Antibody Fv design against a DUF2283 domain-containing protein

The surface that the binder covers on this DUF2283 domain-containing protein combines the end of a helix, the loop that follows it, and a neighbouring patch of strands and turns. It presents hydrophobic side chains, exposed backbone groups and a prominent lysine. No structure or outcome here is measured: all are computed, and every statement about binding rests on a predicted interface.

Target sequence: MKEPYLEVTFRHGQPLAAYLYLPRQQGEKSRKTAKAGQGLIIDFGESGNPIGIEITAPSNVTADDINCVLVKLGLSRISNKELAPLHAA

Starting design: VH: EVKLLESGPGLVQPSQTLSLTCTVSGFDDTGSIDSWVRQPPGKGLEWIAAISDDGSTKYNSALKSRLSINRDTSKSQVFLKMNSLQTEDTAIYFCTRSFANVGLLYWGPGTMVTVSS VL: DIQMTQSPPSLSASLGDKVTITCQASQDVGTQLAWYQQKPGKAPRQLIRYANQRTLGTPSRFSGSGSGRDFSFSISNVASEDIASYYCLQWRSGYTFGAGTKLEIK

Computed backbone of the complex, before any changes:
């Protein structure tokens, strides 16, 4: 997987949670996590690489919050358009 | 964005103690790992020490007895102290910061330290 | 302690060439290996992490491969701005740089 990919879970038409997939080896699973603030949790794979960002409270997080984490990890920002599903009503 | 800037004495005499400061801006300390790396003139890179956001430290085993790394999170500063300087400690000293486990990601421009009588 | 054996110590290439640099770890480091570029008078810049993942801003002509103990770094279509020294770094246990490879362009 070369590109980040956002998956959003809805309940009653509202975003309940989301997951941002980061570049990873096929079948790689989370082995460790770290809190990144604002209800964001970074998942790390077996080799210690970041493989995903859990978004536990989409209503409490902005696109800037997510992109700050990506920049800290040395990854490209994601456009507000691509992150728009986090706040779909 | 993230900026790191080293400051230090420039010229020091053998047997003295080196004190270096790295000031970090544009990046909070949460999940950070800060390191010092040195490079003697015309030579390769040598990792010296690291400190994590929880205060735990690691040192290059060959230098450990002479080193101390500390952090002041309220000022976003990282400090390196090296005792008993020798001419072989002459090098450019870099500070680095990474978030989590991504290697040594952000680097300062380095500061030259010359150990000479 | 983990040692990194990097080769060759120097390379001379023509514009447009492909060059390859290798690092061998004394112990298994998984994929916790990065490649750095250092231009004269500048701080190192991370180009590749986790053996094969390009860091933000790294041109696609730079690539890496390997796992465990044996790693390769390649520059395709070498350009004049690639004049630099290149270093591998493992961080599985402590931090260890390779000795470096100086690349010159004819």
């Amino acid at each position: 997987m070369k590109e980040p990919y956002l998956e959003v879970t809805f309940r009653h038409g509202q975003p309940l949670a989301a997951y941002l997939y980061l570049p990873r080896q096929q079948g790689e699973k989370s082995r460790k996590t770290a809190k990144a603030g604002q209800g964001l949790i970074i998942d790390f794979g077996e080799s210690g690489n970041p493989i995903g960002i859990e978004i536990t409270a989409p209503s409490n997080v902005t696109a800037d919050d997510i992109n700050c984490v990506l920049v800290k990890l040395g990854l490209s920002r994601i456009s507000n358009k691509e992150l728009a599903p986090l706040h779909a009503a | 964005e993230v900026k790191l800037l080293e400051s230090g004495p420039g010229l020091v005499q053998p047997s003295q103690t080196l004190s270096l400061t790295c000031t970090v801006s544009g990046f909070d300390d949460t999940g950070s790992i800060d390191s010092w790396v040195r490079q003697p003139p015309g030579k390769g890179l040598e990792w010296i020490a690291a400190i994590s956001d929880d205060g735990s430290t690691k040192y290059n085993s060959a230098l450990k007895s002479r080193l101390s790394i500390n952090r002041d999170t309220s000022k976003s500063q990282v400090f390196l102290k090296m005792n008993s300087l020798q001419t072989e400690d002459t090098a450019i000293y870099f500070c680095t910061r990474s978030f989590a486990n991504v290697g040594l990601l952000y680097w300062g421009p380095g500061t030259m330290v010359t150990v000479s009588s | 302690d983990i040692q990194m054996t990097q080769s060759p110590p120097s390379l001379s290439a023509s514009l447009g060439d492909k060059v390859t640099i290798t690092c061998q770890a004394s112990q298994d480091v998984g994929t916790q290996l990065a490649w750095y570029q250092q231009k004269p008078g500048k701080a190192p810049r991370q180009l590749i992490r986790y053996a094969n993942q390009r860091t933000l801003g790294t041109p696609s002509r730079f690539s890496g491969s390997g796992s465990g103990r044996d790693f390769s770094f390649s520059i395709s279509n070498v350009a004049s701005e690639d004049i630099a020294s290149y270093y591998c770094l493992q961080w599985r246990s402590g931090y260890t740089f390779g000795a470096g490879t100086k690349l010159e362009i004819k």

Numbering is sequential along each chain, not by an antibody scheme. Binder residues are marked VH or VL, and unmarked residues belong to the target.

At the start, VH F27 and VH D28 in CDR-H1 meet the helix at K72, the aspartate through a salt bridge. In CDR-H3, VH F99 lies against I42, K72 and L73, VH A100 against F44, VH N101 against G48 and VH V102 against P50, while VH Y106 hydrogen bonds to the V71 backbone. The framework residue VL R49 bonds to the L73 backbone. In CDR-L2, VL Y50 engages G48 and N49, and VL L56 follows the loop from G74 to S76. Each design is made from the best so far, called the parent, and compared with it.

(1) The first design changes D to S at VH position 54, N to D at VH position 101 and T to I at VL position 31. It is about as good a predicted binder as the parent, which is retained. In the parent, VH D54 in CDR-H2 has no stable contact, VH N101 rests on G48, and VL T31 in CDR-L1 grazes Q25. The edited Fv cannot be placed reliably, so the tie says little about any of these side chains.

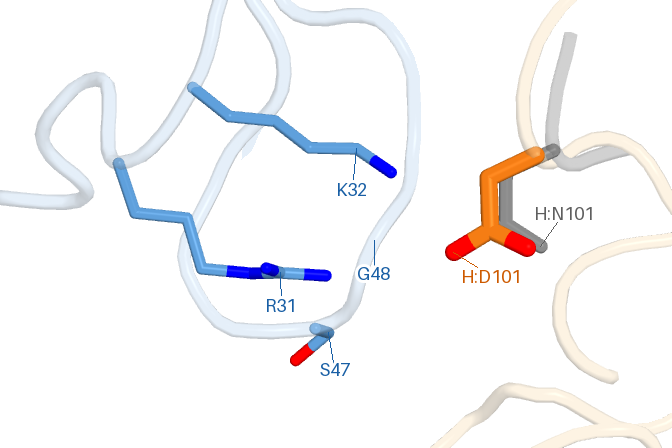
N to D at VH position 101 near target R31, K32, S47 and G48, with the old side chain gray, the new one orange and target residues blue. Throughout, dashed lines are the polar contacts of just the one model drawn; the description keeps to bonds found in a majority of the models.

(2) With R to L at VL position 49, predicted binding is essentially unchanged, and the parent stays. Leucine has no side-chain donor to replace the arginine's hydrogen bond to the L73 backbone, and it only brushes that residue. The pose shifts: the VH D28 salt bridge goes, VH N101 replaces VH A100 against F44, VH F99 reaches V69, and VL T31 bonds to the S47 backbone. These gains and losses may roughly cancel.

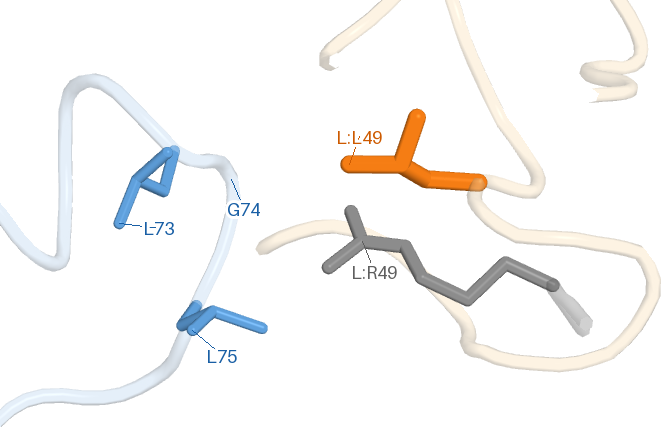
R to L at VL position 49, with target L73, G74 and L75.

(3) Changing L to M at VL position 56 gives a far better predicted binder, which becomes the parent. The leucine lay against L75 and S76 and shared a backbone-to-backbone hydrogen bond with G74. Methionine keeps all this and also nestles against V71 and G74, while VL R49 gains contact with G74. A longer, unbranched and flexible side chain probably fits the junction of helix and loop more closely.

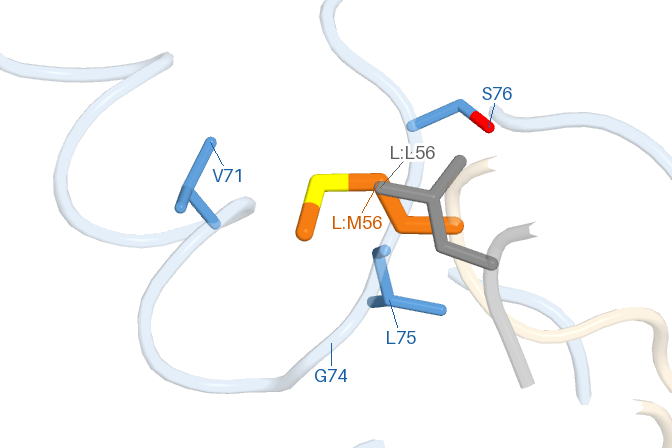
L to M at VL position 56, with target V71, G74, L75 and S76.

(4) This design combines L to F at VH position 105, Y to V at VH position 106 and R to Y at VL position 49. It is a far poorer predicted binder and is set aside. All three positions address the helix end in the parent: VH L105 touches L73 and G74, while VH Y106 and VL R49 bond to the backbones of V71 and L73. No dependable pose emerges after the edits. Valine cannot supply the tyrosine's bond, and the new rings may crowd the site, but these effects cannot be separated.

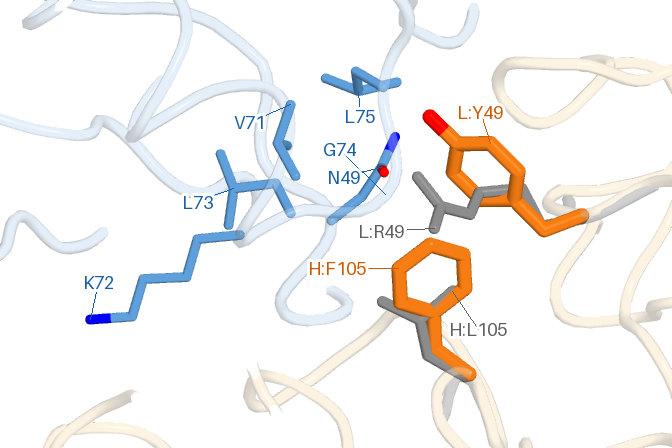
R to Y at VL position 49 and L to F at VH position 105, overlaid on the parent's pose, with target N49 and V71 to L75.

(5) A to R at VH position 100, on its own, yields a much poorer predicted binder, so the alanine is kept. Its methyl group sat against F44 and P50, whereas arginine hardly reaches F44. The pose moves, and although VH F99 gains I42 and L73, VH N101 leaves S47 and G48 for F44. A long, charged side chain seems ill suited to this small hydrophobic space.

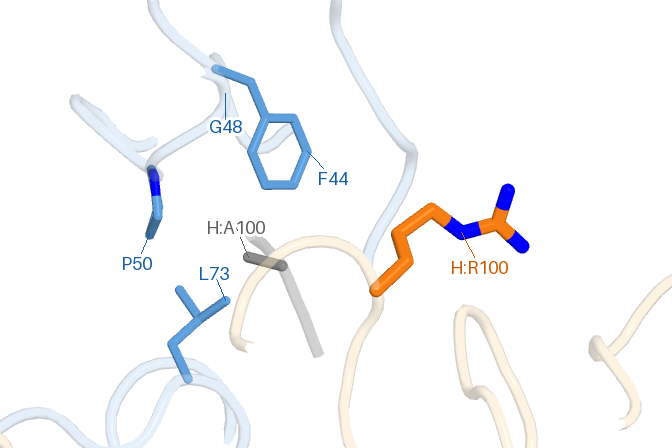
A to R at VH position 100, with target F44, G48, P50 and L73.

(6) T to D at VL position 31 together with T to G at VL position 55 makes a far poorer predicted binder, and neither edit is kept. The threonines only skim Q25 and G74, respectively, and the new design has no trustworthy pose. Such light contacts do not explain the loss. An added charge in CDR-L1 or a looser backbone beside VL M56 could contribute.

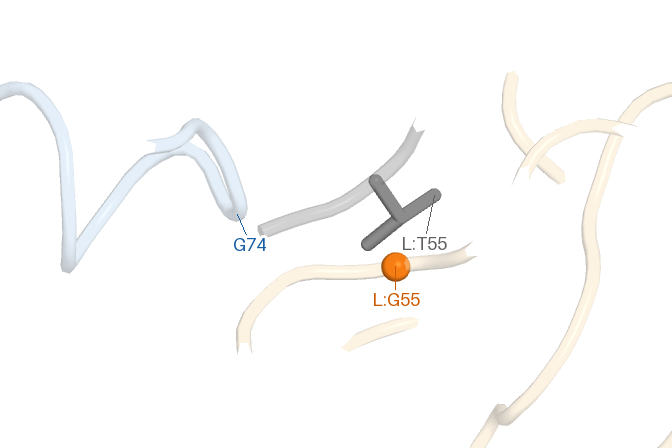
T to G at VL position 55, with target G74.

(7) The edits are F to V at VH position 27, T to V at VL position 31 and T to Y at VL position 55. The result is a much poorer predicted binder, and the parent stands. VH F27 spanned C68 and K72, but valine reaches only K72. The marginal VL threonines give way to a valine against S47 and a tyrosine against G74. Elsewhere, hydrogen bonds to the backbone move from S47 to G48, VH L105 loses G74, and VL Q53 loses P23. Reduced cover of the helix is one plausible cost, though no edit is isolated.

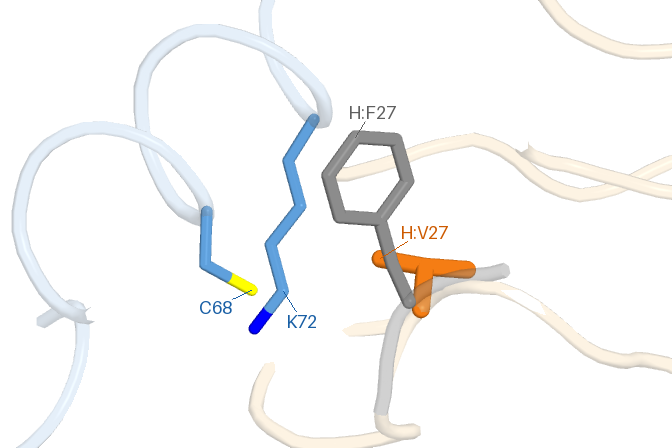
F to V at VH position 27, with the parent laid onto the new pose beside target C68 and K72.

(8) Here N to Y at VH position 101 accompanies Y to R at VL position 50 and T to G at VL position 55. This design is a far poorer predicted binder and is dropped. In the parent, VH N101 bonds to the S47 backbone and rests on G48, VL Y50 covers S47 and N49, and VL T55 skims G74. The new pose is too uncertain to read. Adding bulk on one side of the S47 turn while removing a ring from the other may spoil the fit, although the glycine edit also appears in design 6 and could share the blame.

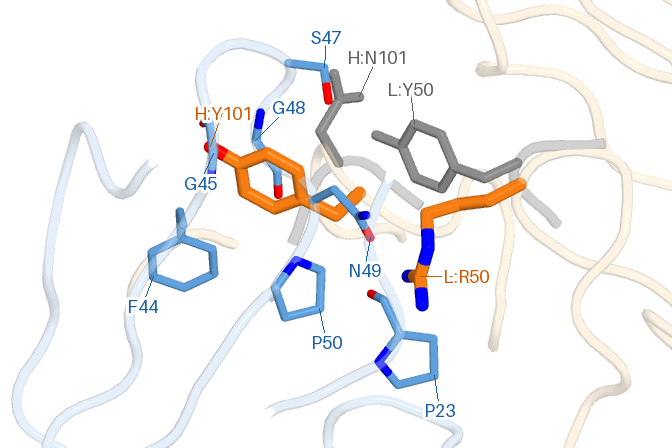
Y to R at VL position 50 and N to Y at VH position 101, overlaid on the parent's pose, with target P23, F44 and S47 to P50.

(9) Pairing A to V at VH position 100 with L to N at VH position 105 produces a far poorer predicted binder, which is not carried forward. The Fv adopts a different pose. The valine meets A34 instead of F44 and P50, and the asparagine has no lasting contact where leucine covered L73 and G74. As in design 5, VH position 100 may lack room for a larger residue, but losing the hydrophobic leucine could matter as much.

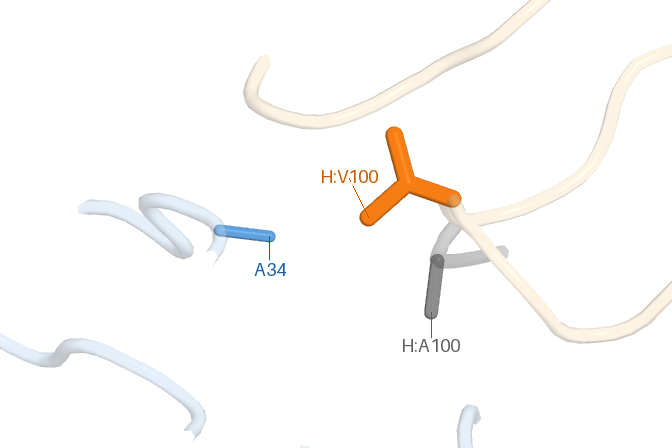
A to V at VH position 100, with the parent laid onto the new pose beside target A34.

(10) F to Y at VH position 99 and G to A at VH position 103 together make a better predicted binder, and both pass into the new parent. The tyrosine lies against K72 as the phenylalanine did, and VH position 103 has no persistent target contact before or after. The contacts therefore leave the gain unexplained. Alanine might stiffen CDR-H3, or the added hydroxyl might suit a partly exposed ring.

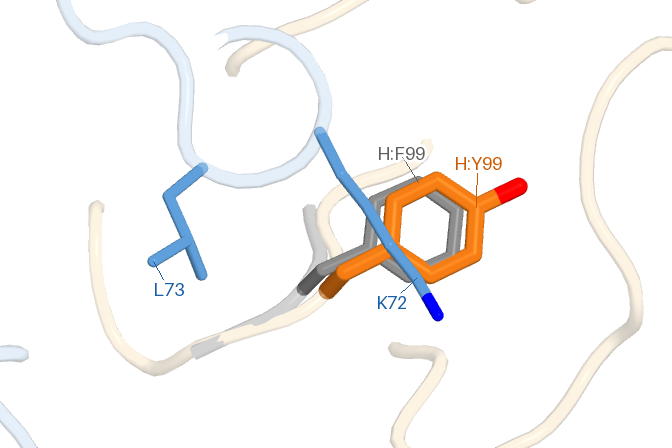
F to Y at VH position 99, with target K72 and L73.

(11) This design changes G to L at VH position 31, D to S at VH position 54 and N to G at VH position 101. It is a better predicted binder and replaces the parent. The leucine reaches A34 and A36 on a strand that the glycine did not engage, while VH position 54 remains without a stable contact. VH G101 gives up the asparagine's bond to S47 and only grazes F44 and G48. Meanwhile VH Y99 gains I42 and L73, and VH L105 gains L73, although VL M56 no longer presses on V71 and G74. Broader hydrophobic contact and less bulk at the turn may both help, but the credit belongs to the set.

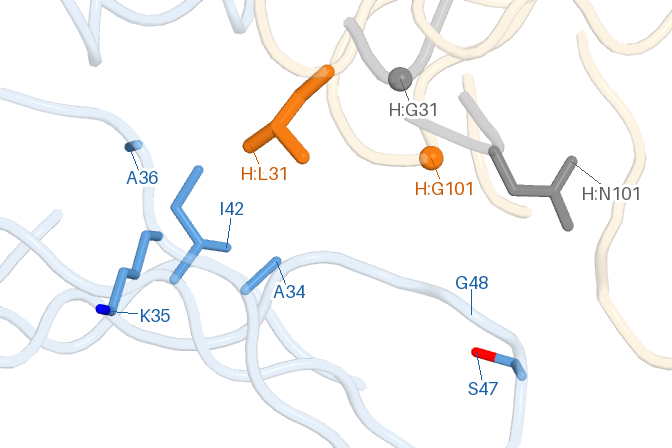
N to G at VH position 101 and G to L at VH position 31, with target A34, K35, A36, I42, S47 and G48.

(12) With T to L at VL position 31 and R to I at VL position 49, the design is a poorer predicted binder, and the parent is unchanged. Where threonine brushed Q25 and S47, leucine lies against S47 and N49 and forms a backbone hydrogen bond with S47. Isoleucine touches G74 but lacks the arginine's bond to L73, which VL Y50 takes over in a shifted pose. VH V102 moves from P50 to F44, VH L105 loses L73, and the VH D28 salt bridge breaks. That bridge is also lost in the neutral design 2, so its loss alone is unlikely to explain the decline.

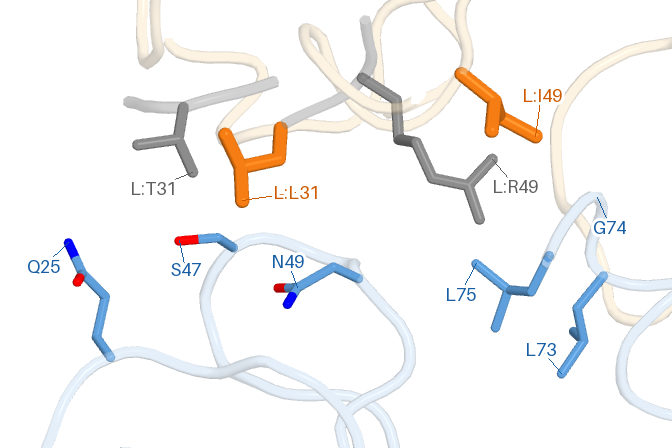
T to L at VL position 31 and R to I at VL position 49, with target Q25, S47, N49 and L73 to L75.

(13) L to H at VH position 105, Y to F at VH position 106 and N to T at VL position 52 give a far poorer predicted binder, and all are discarded. The histidine meets G74 in place of the leucine's L73. The phenylalanine still lies against K72 but has no hydroxyl for the V71 backbone, and the threonine loses the asparagine's hydrogen bond to Q25. VH V102 gains L73, but the VH D28 salt bridge disappears. The combined loss of polar contacts probably outweighs what is gained.

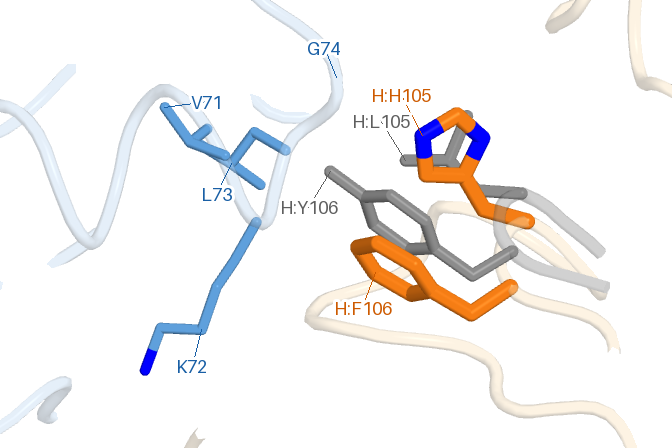
Y to F at VH position 106 and L to H at VH position 105, with target V71 to G74.

(14) The design with Y to S at VH position 106, Y to D at VL position 50 and N to G at VL position 52 is a much poorer predicted binder, leaving the parent in place. Serine retains neither the V71 bond nor the K72 contact, and glycine cannot bond to Q25. The aspartate merely skims G74, whereas VL Y50 covered S47 to N49 and bonded to the G48 backbone. The Fv slides, bringing VH T30 and VH L31 to K72 while VH L31 leaves A34 and VH Y99 leaves I42 and L73. These short replacements apparently cannot hold the original register.

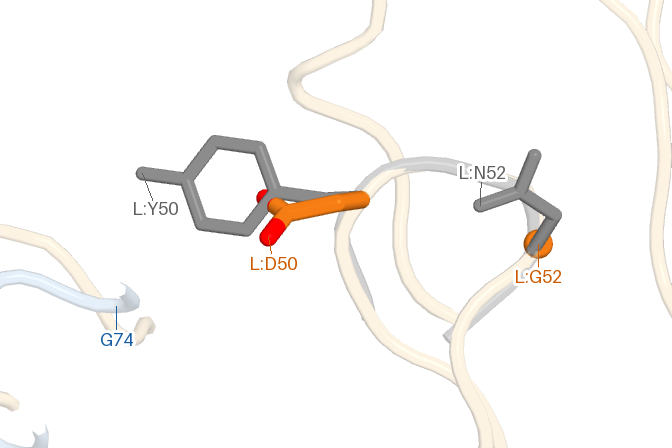
Y to D at VL position 50 and N to G at VL position 52, with the parent laid onto the new pose beside target G74.

(15) The single edit G to E at VH position 101 makes a far poorer predicted binder, so glycine stays. The glycine lightly touched F44 and G48, and glutamate grazes only G48. The larger changes lie elsewhere: VH L31 loses A36, and VH Y99 loses I42 and L73. A long, charged side chain here probably keeps neighbouring residues from settling onto the hydrophobic patch. The tie with aspartate in design 1, on another parent and with an uncertain pose, cautions against blaming charge alone.

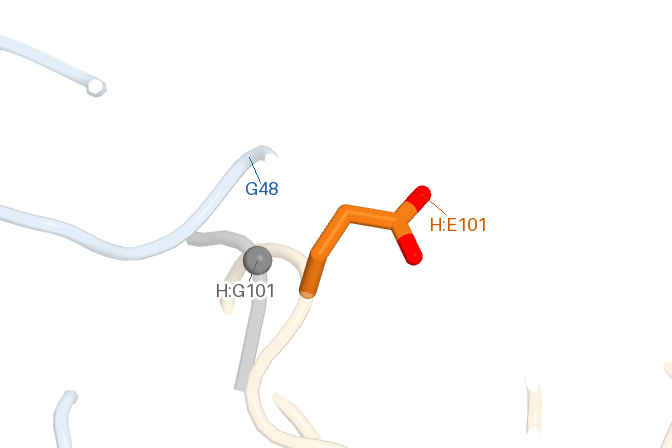
G to E at VH position 101, with target G48.

(16) F to W at VH position 27, R to W at VL position 49 and R to Y at VL position 54 result in a far poorer predicted binder, which is not kept. In the parent, VH F27 covers C68, V71 and K72, VL R49 bonds to the L73 backbone, and VL R54 has no regular contact. The model finds no reliable placement for the new design. Tryptophans may be too bulky around the helix, though the edits cannot be judged individually.

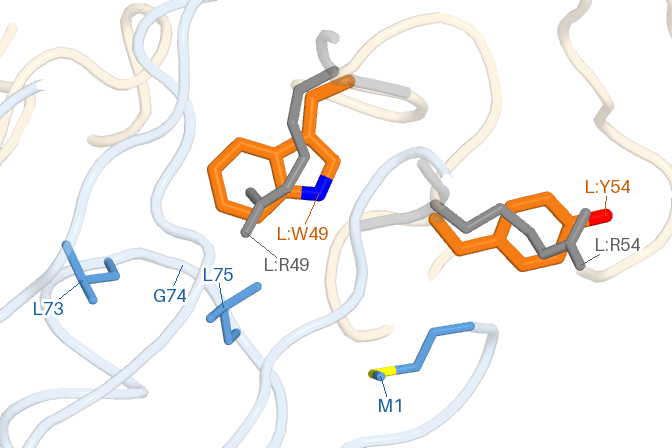
R to W at VL position 49 and R to Y at VL position 54, with target M1, L73, G74 and L75.

The best design overall is design 11, which also carries the edits of designs 3 and 10. It is a far better predicted binder than the starting Fv, and its interface is modelled with confidence.

Final design: VH: EVKLLESGPGLVQPSQTLSLTCTVSGFDDTLSIDSWVRQPPGKGLEWIAAISDSGSTKYNSALKSRLSINRDTSKSQVFLKMNSLQTEDTAIYFCTRSYAGVALLYWGPGTMVTVSS VL: DIQMTQSPPSLSASLGDKVTITCQASQDVGTQLAWYQQKPGKAPRQLIRYANQRTMGTPSRFSGSGSGRDFSFSISNVASEDIASYYCLQWRSGYTFGAGTKLEIK

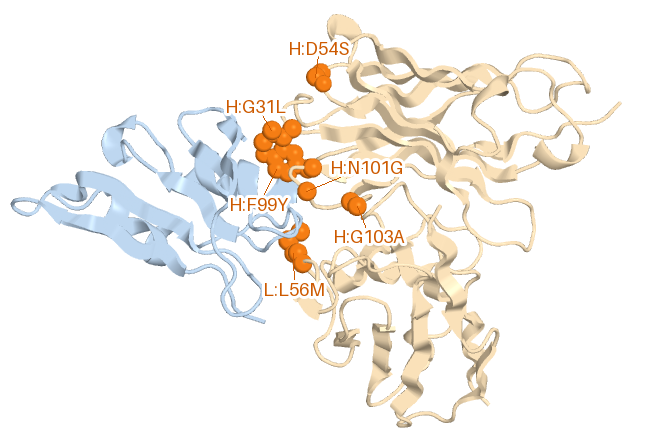
The whole final complex, with the target pale blue, the binder pale orange and side chains that differ from the start as orange spheres.

The predictions favor a binder that encloses the end of the target helix. Methionine at VL position 56, beside G74 to S76, is the clearest individual gain. Around V71 to L73, the favored arrangement has aromatic rings at VH positions 27 and 99, leucine at VH position 105, an aspartate at VH position 28 for K72, and side chains that bond to exposed backbone: tyrosine at VH position 106 and arginine at VL position 49, although leucine there ties in an early design. Near F44, G48 and P50 they favor small residues, namely alanine, glycine and valine at VH positions 100 to 102. At the margins, VH L31 covers A34 and A36, VL Y50 covers the S47 turn, and VL N52 bonds to Q25. Most of these preferences come from grouped edits or retained contacts and are correspondingly tentative. The best-supported choices to avoid are the long, charged arginine at VH position 100 and glutamate at VH position 101. The predictions also disfavor combinations that put a large ring at VL position 49, a polar residue at VH position 105, or a replacement for either VH Y106 or VL Y50.